# Substitutions in an antibody against a Roadblock/LC7 protein

The target was a Roadblock/LC7 domain-containing protein from a Nitrosopumilaceae archaeon.

Target sequence: MLSLLPAQITETLDKECAKWLKRSNVIFIRVLNPLGRPVSGGFKDKAPKMSKEREKTLFSQLRLDSTMRKEFNEYLGELDYTIAKRKKMTVISVPITDYLVVVAVKNEENAKKLAEKLIIKFGKIFA

Starting antibody Fv, numbered sequentially along each chain: VH: QVQLVESGGGVVQPGRSLRLSCAASGFTLSNYNMHWVRQAPGKGLEWVAVMFSYGQYIDYVDSVKGRFTISRDNSKNTLYLQMNRLRAEDTAVYYCARSYFEVRRSKSPFLFPGMDVWGQGTTVTVSS VL: DIQMTQSPSSLSASVGDRVTITCRASQGVVKLLGWYQQKPGKAPKRLIYAASRLASGVPSRFSGSGSGTEFTLTISSVQPEDFVTYYCLQEFDTPETFGGGTKVEIK

Computed backbone of the complex, before any changes:
Amino acid sequence: MLSLLPAQITETLDKECAKWLKRSNVIFIRVLNPLGRPVSGGFKDKAPKMSKEREKTLFSQLRLDSTMRKEFNEYLGELDYTIAKRKKMTVISVPITDYLVVVAVKNEENAKKLAEKLIIKFGKIFA
Amino acid sequence: QVQLVESGGGVVQPGRSLRLSCAASGFTLSNYNMHWVRQAPGKGLEWVAVMFSYGQYIDYVDSVKGRFTISRDNSKNTLYLQMNRLRAEDTAVYYCARSYFEVRRSKSPFLFPGMDVWGQGTTVTVSS
Amino acid sequence: DIQMTQSPSSLSASVGDRVTITCRASQGVVKLLGWYQQKPGKAPKRLIYAASRLASGVPSRFSGSGSGTEFTLTISSVQPEDFVTYYCLQEFDTPETFGGGTKVEIK
Repeated sequence: MLSLLPAQITETLDKECAKWLKRSNVIFIRVLNPLGRPVSGGFKDKAPKMSKEREKTLFSQLRLDSTMRKEFNEYLGELDYTIAKRKKMTVISVPITDYLVVVAVKNEENAKKLAEKLIIKFGKIFA
Repeated sequence: QVQLVESGGGVVQPGRSLRLSCAASGFTLSNYNMHWVRQAPGKGLEWVAVMFSYGQYIDYVDSVKGRFTISRDNSKNTLYLQMNRLRAEDTAVYYCARSYFEVRRSKSPFLFPGMDVWGQGTTVTVSS
Repeated sequence: DIQMTQSPSSLSASVGDRVTITCRASQGVVKLLGWYQQKPGKAPKRLIYAASRLASGVPSRFSGSGSGTEFTLTISSVQPEDFVTYYCLQEFDTPETFGGGTKVEIK
């Protein structure tokens, strides 16, 4: 049910995610459904040594965090994005419809600009 | 009430420069994506450039990259196209147009109404 | 870059005829395709956006359909003011690209 995007949308997501993975500083990009399950994207070749179980936990937590923050949209306005700067990387999360786009990057100088590009590119796909 | 008015066209020799202006009234220009579109005499429409409101994303058609620069002055509510090293094939009527991008994540699908407002155009002729 | 192939380049019709114009994209553009009308000496005017949504103030005889790579503009009963030129535009990716145009002529 929730994982049944039209094939054309899924193909377009896959192409866009592939473009993002070609960027030298991208570690991963994922498009998560409302349950926090990936429907597109992946990790760069030779990407992190995290187990598949740990990856599921990470994405479930990012999905839950985004869902919890939407509760305050009535009072605070719609959430555009969040940026989590970590010692090893910056994680950018962008809610679009009931989906979540997540990108992890190294050495990013302008995470806000990158978040805005994600909104534009993935927002057009879900139009 | 909502209006775009282009100016700055003229006749120039190849290799020269022109700056086109697009004055917006009835709306705040920086809230919209702004485009330049041109049409050579007797030919179809060609998209030239865009400046996105969101994140200031800018892009150009390949034939003008490095020669043309899109910019805006928010205090004058005006869009510009600086055209350098003009060539005969740049001869065209130049239109500015606005488009809109809205993401409504919690209530409705995304809204992309296309280029809803166009100026009347300004003519650029590049000839020796 | 995404190429738009618009067909036919011209057609002849009588008032009241049904007219169909097509655009094919070299890559999928989802539904981000617009249809624009241009009268001689005038700026283009938006007819259809998001492949199938009718712009405000546009007569209901105009309709659009399609998604991905194949798109159609239909005029259900051509009126005298409709004998002008039509363009599709993919708005999915930059550089945005117009179709070559279709001139609708009175028979």

However plausible they seem, all structures and binding effects here were computed, not measured.

## The CDR3 loops

The first round changed F to R at light-chain position 92, in CDR-L3, and predicted affinity fell sharply. The phenylalanine had rested against the target's helical residues T12 and I125, whereas the arginine variant could not be placed reliably. A charged group probably suited that largely nonpolar patch poorly. The starting design remained the reference.

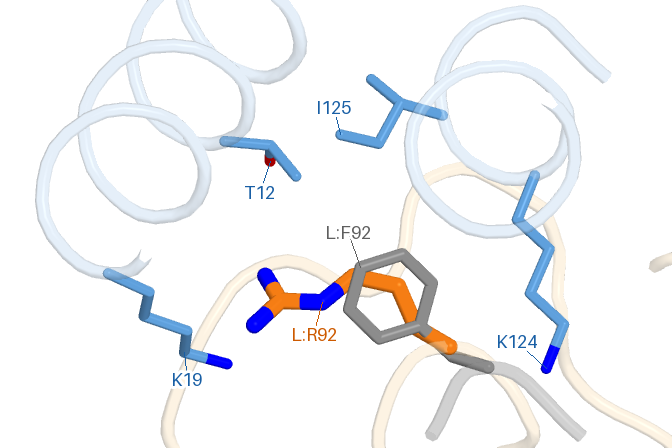
Light-chain F to R at position 92, with the old side chain gray, the new one orange and target T12, K19, K124 and I125 blue. In every panel, a dashed line is a polar contact in that particular model; the text goes by what most predictions agree on, which may be fewer bonds.

Next came R to K at heavy-chain position 104, in CDR-H3, with a predicted loss of affinity. The arginine had only grazed the target's loop residue E78, and the lysine variant had no dependable pose. So faint a contact did not explain the loss. Arginine stayed.

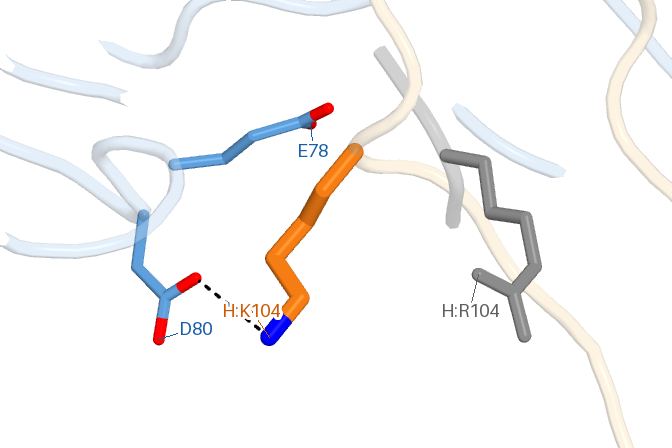
Heavy-chain R to K at position 104, with target E78 and D80.

## CDR-H2 and CDR-L1 at the target's helices

With Y to I at heavy-chain position 57, in CDR-H2, modelled association was favored over the reference. Tyrosine had packed against target K117, while isoleucine also reached K113, E116 and I120. The compact, branched side chain seemed to fit among I120 and the hydrocarbon stems of the charged helical residues. Elsewhere, heavy-chain V103 met target I119, and light-chain F92 gained a backbone hydrogen bond to target K121. This design became the reference.

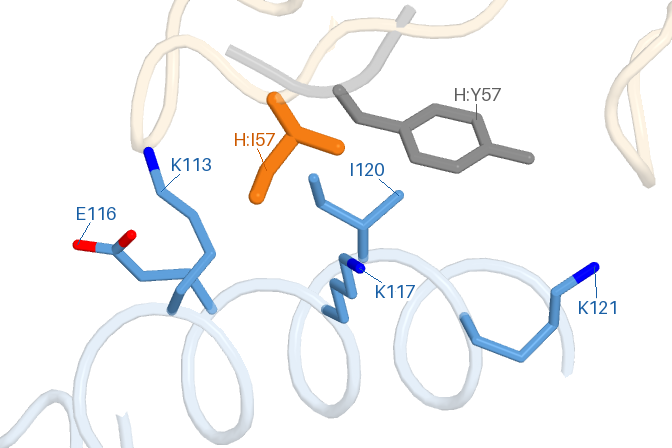
Heavy-chain Y to I at position 57, with target K113, E116, K117, I120 and K121.

The variant with I to M at heavy-chain position 57 was predicted to bind less tightly than the reference. Methionine kept target K117 and I120 but let go of K113 and E116, and the light chain's backbone bond to target K121 disappeared. Since tyrosine and methionine both trailed isoleucine, shape apparently mattered beyond hydrophobicity. Isoleucine was retained.

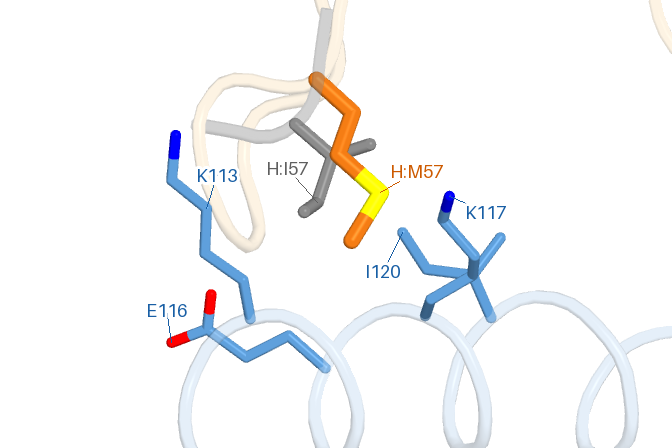
Heavy-chain I to M at position 57, with target K113, E116, K117 and I120.

The following round tested V to L at light-chain position 30, in CDR-L1, and gave a tighter predicted binder. Valine had touched target T12 alone, but leucine extended to Q8, I9 and I125, plausibly burying more nonpolar surface across the helices. Heavy-chain V103 also picked up target G123, though light-chain F92 lost its backbone bond to target K121. Leucine was carried forward.

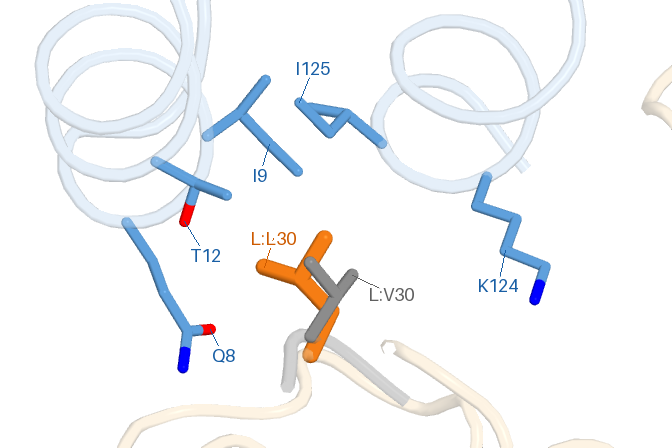
Light-chain V to L at position 30, with target Q8, I9, T12, K124 and I125.

## Around the heavy- and light-chain loops

When the binder carried S to G at heavy-chain position 106, in CDR-H3, its predicted affinity held steady. Serine by then only brushed target E78, and glycine made no lasting contact. Heavy-chain V103 left target G123, and heavy-chain R105 lost its packing and hydrogen bond with target P95, suggesting that these contacts contributed little. The reference was unchanged.

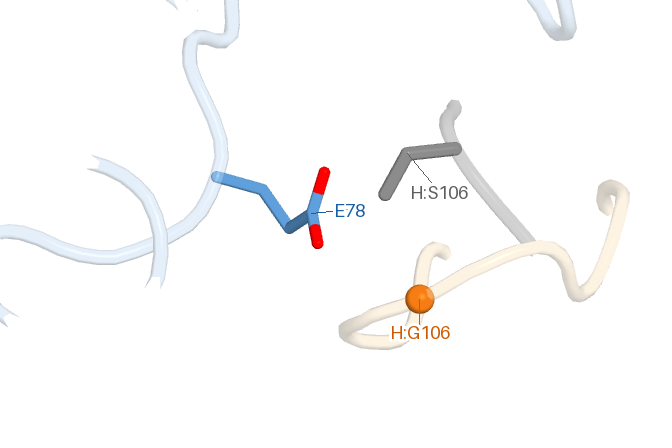
Heavy-chain S to G at position 106 near target E78, with the old binder laid onto the new pose.

One round paired Q to G at heavy-chain position 56 with F to L at light-chain position 92, and the predicted outcome was a gain of affinity. In CDR-H2, glycine gave up glutamine's hydrogen bond to target N110 and its packing on K113. In CDR-L3, leucine kept target T12 but not I125.

The gains lay elsewhere: heavy-chain Y54 hydrogen-bonded to target D80, and light-chain E96 formed a salt bridge with target K124. Against these, light-chain D93 approached the like-charged target E16, and heavy-chain F101 and V103 left target I120 and G123, respectively. A small repositioning may have helped overall, but neither substitution could be credited alone. Both entered the reference.

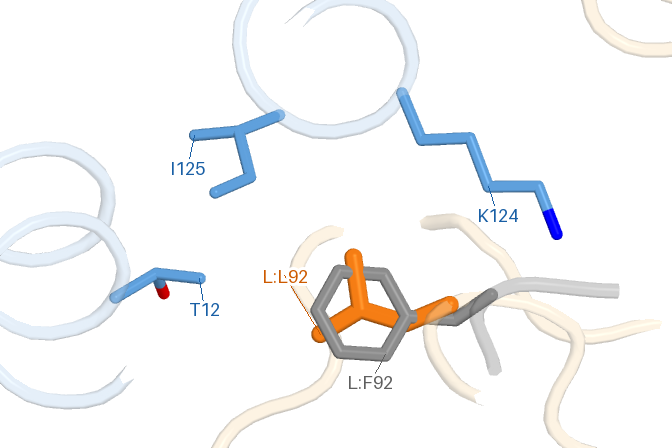
Light-chain F to L at position 92, with target T12, K124 and I125.

With S to Y at heavy-chain position 106, modelled association was on par with the reference. Where serine had skimmed target E78, tyrosine packed against K70, N73 and E78. That polar surface apparently offered little reward for an aromatic ring, and serine stayed.

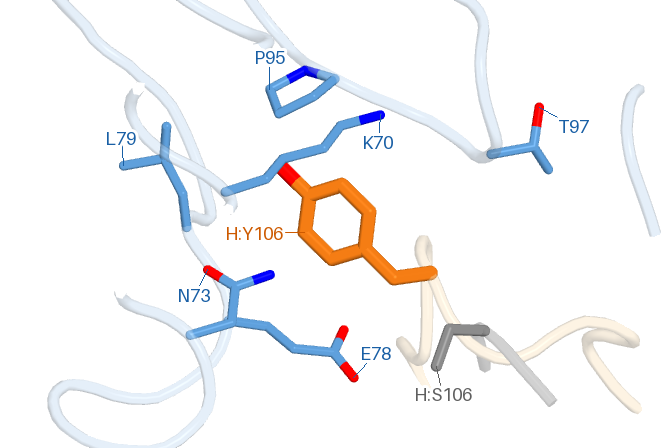
Heavy-chain S to Y at position 106, with target K70, N73, E78, L79, P95 and T97.

The variant with L to F at light-chain position 32, in CDR-L1, was expected to bind about as tightly as the reference. Both side chains lay against target K124, whose long stem could presumably accommodate either. The salt bridge from light-chain E96 to that lysine vanished without an evident net cost. Leucine was kept.

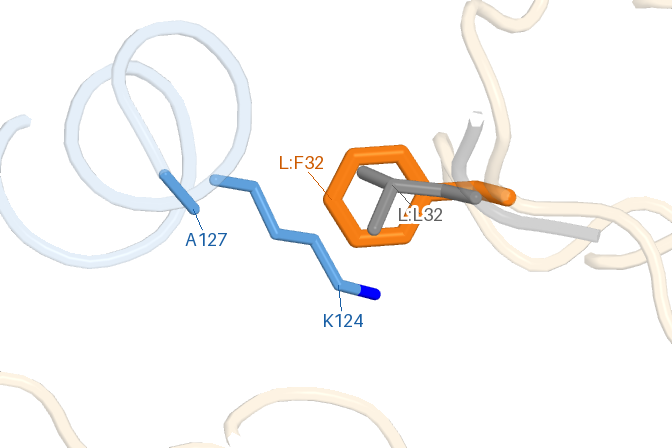
Light-chain L to F at position 32, with target K124 and A127.

Another round tested L to D at light-chain position 30 and gave a far looser predicted binder. Leucine had covered target Q8, I9, T12 and I125, while the aspartate variant yielded no trustworthy pose. Pressing a short carboxylate against isoleucines would likely strip away its water with nothing in return. The substitution was dropped.

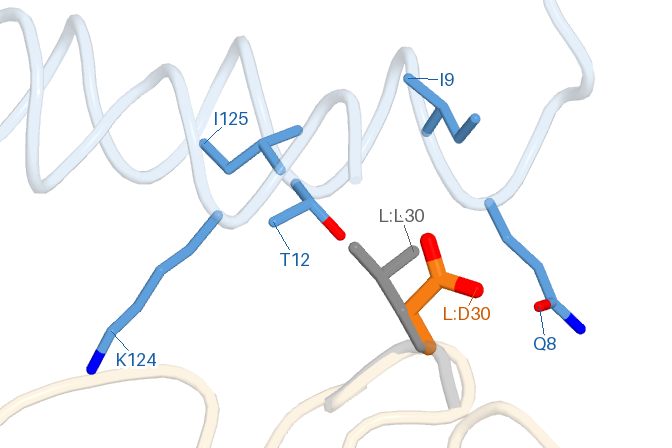
Light-chain L to D at position 30 near target Q8, I9, T12, K124 and I125, with the variant laid onto the earlier design's pose.

## CDR-H3 and CDR-L3 near the target's termini

When the binder carried F to H at heavy-chain position 101, in CDR-H3, its predicted affinity fell. Phenylalanine had packed against target G123 and K124, but histidine scarcely reached K124. A smaller, more polar ring probably covered the flat helix surface at the glycine less well. Phenylalanine remained.

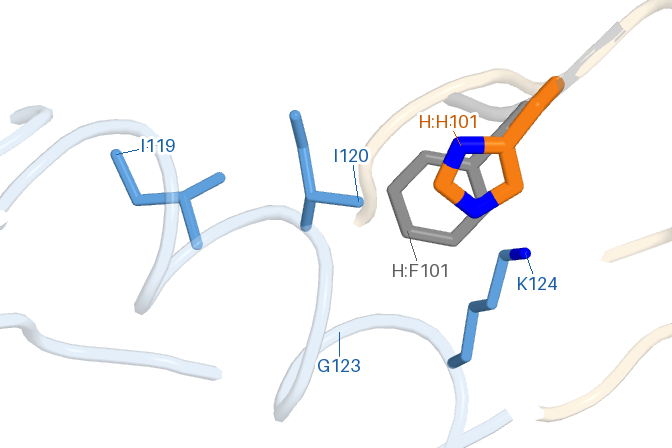
Heavy-chain F to H at position 101, with target I119, I120, G123 and K124.

Next, R to K at heavy-chain position 104 came together with F to A at heavy-chain position 110, with no predicted change in affinity. Arginine had lightly touched target E78, I96 and T97, and lysine grazed only T97. Alanine kept just a trace of phenylalanine's packing on target A127. Lysine alone had fared worse in the starting design, and the contacts did not reveal whether the alanine or the intervening substitutions made the difference. Neither change was adopted.

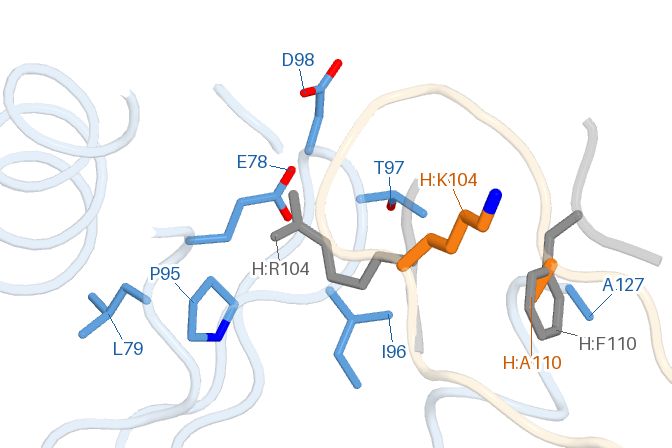
Heavy-chain R to K at position 104 and F to A at position 110, with target E78, L79, P95, I96, T97, D98 and A127.

With L to S at light-chain position 92, modelled association was strongly disfavored relative to the reference. Leucine had packed on target T12, whereas the serine variant found no reliable placement. Serine is uncharged, so losing nonpolar bulk here seemed harmful in itself. Leucine stayed.

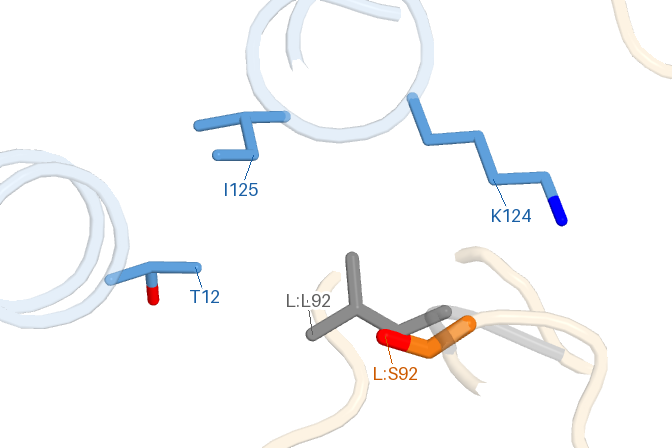
Light-chain L to S at position 92, with target T12, K124 and I125.

The variant with F to L at heavy-chain position 110 was predicted to bind about as tightly as the reference. Leucine took over phenylalanine's packing on A127, the target's last residue, suggesting that this contact needed no ring. The reference did not change.

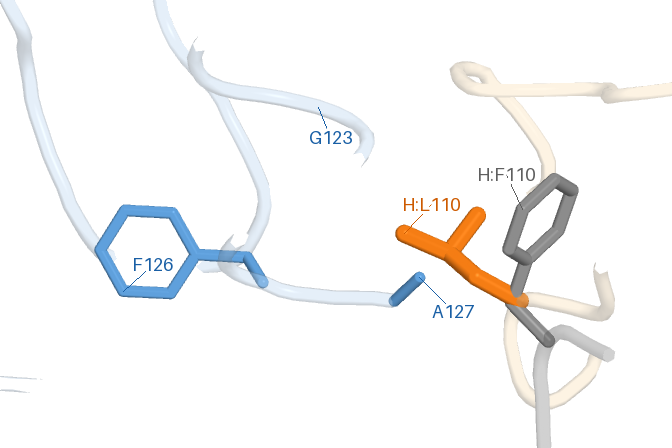
Heavy-chain F to L at position 110, with target G123, F126 and A127.

A further round tested L to K at light-chain position 92 and gave a much looser predicted binder. In place of leucine's contact with target T12, there was no convincing pose. Lysine's hydrocarbon stem apparently could not make up for its charge, perhaps aggravated by the target's own nearby lysines. It was not kept.

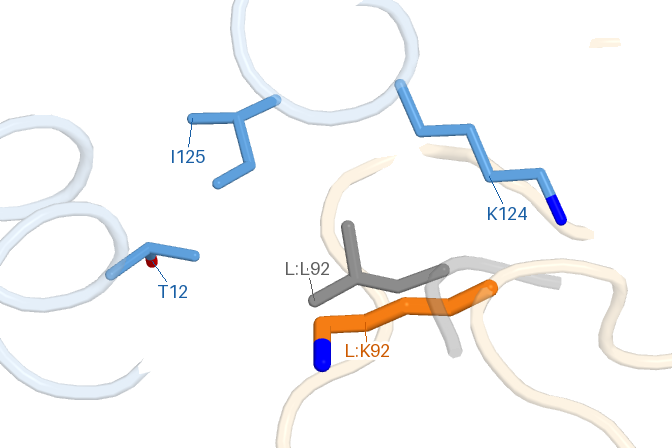
Light-chain L to K at position 92, with target T12, K124 and I125.

## The whole interface

The best design carried Q to G at heavy-chain position 56, Y to I at heavy-chain position 57, V to L at light-chain position 30 and F to L at light-chain position 92. It was predicted to bind far better than the start, with a confidently modelled interface.

Final sequence: VH: QVQLVESGGGVVQPGRSLRLSCAASGFTLSNYNMHWVRQAPGKGLEWVAVMFSYGGIIDYVDSVKGRFTISRDNSKNTLYLQMNRLRAEDTAVYYCARSYFEVRRSKSPFLFPGMDVWGQGTTVTVSS VL: DIQMTQSPSSLSASVGDRVTITCRASQGVLKLLGWYQQKPGKAPKRLIYAASRLASGVPSRFSGSGSGTEFTLTISSVQPEDFVTYYCLQELDTPETFGGGTKVEIK

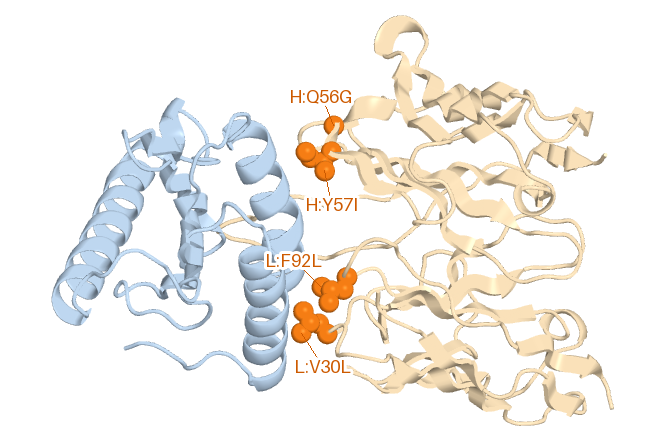
The final complex, with the target pale blue, the binder pale orange and the side chains that differ from the start as orange spheres.

The predictions favored nonpolar side chains against the target's helices. They preferred leucine at light-chain 30, spanning target Q8, I9, T12 and I125, and leucine or phenylalanine at light-chain 92, over target T12. In the heavy chain, they favored isoleucine at 57, along target K113 to I120, and phenylalanine at 101, over target G123 and K124.

Heavy-chain F52 and Y54 also covered target I120, and light-chain D93 and E96 paired with the target's lysines, though none of these was varied. Light-chain 32 and heavy-chain 106 and 110 tolerated the changes tried, with no gain from the added bulk at 32 or 106. The predictions argued against methionine or tyrosine at heavy-chain 57, histidine at heavy-chain 101 and, less consistently, lysine at heavy-chain 104. Above all, they favored keeping charged or small polar side chains away from light-chain 30 and 92.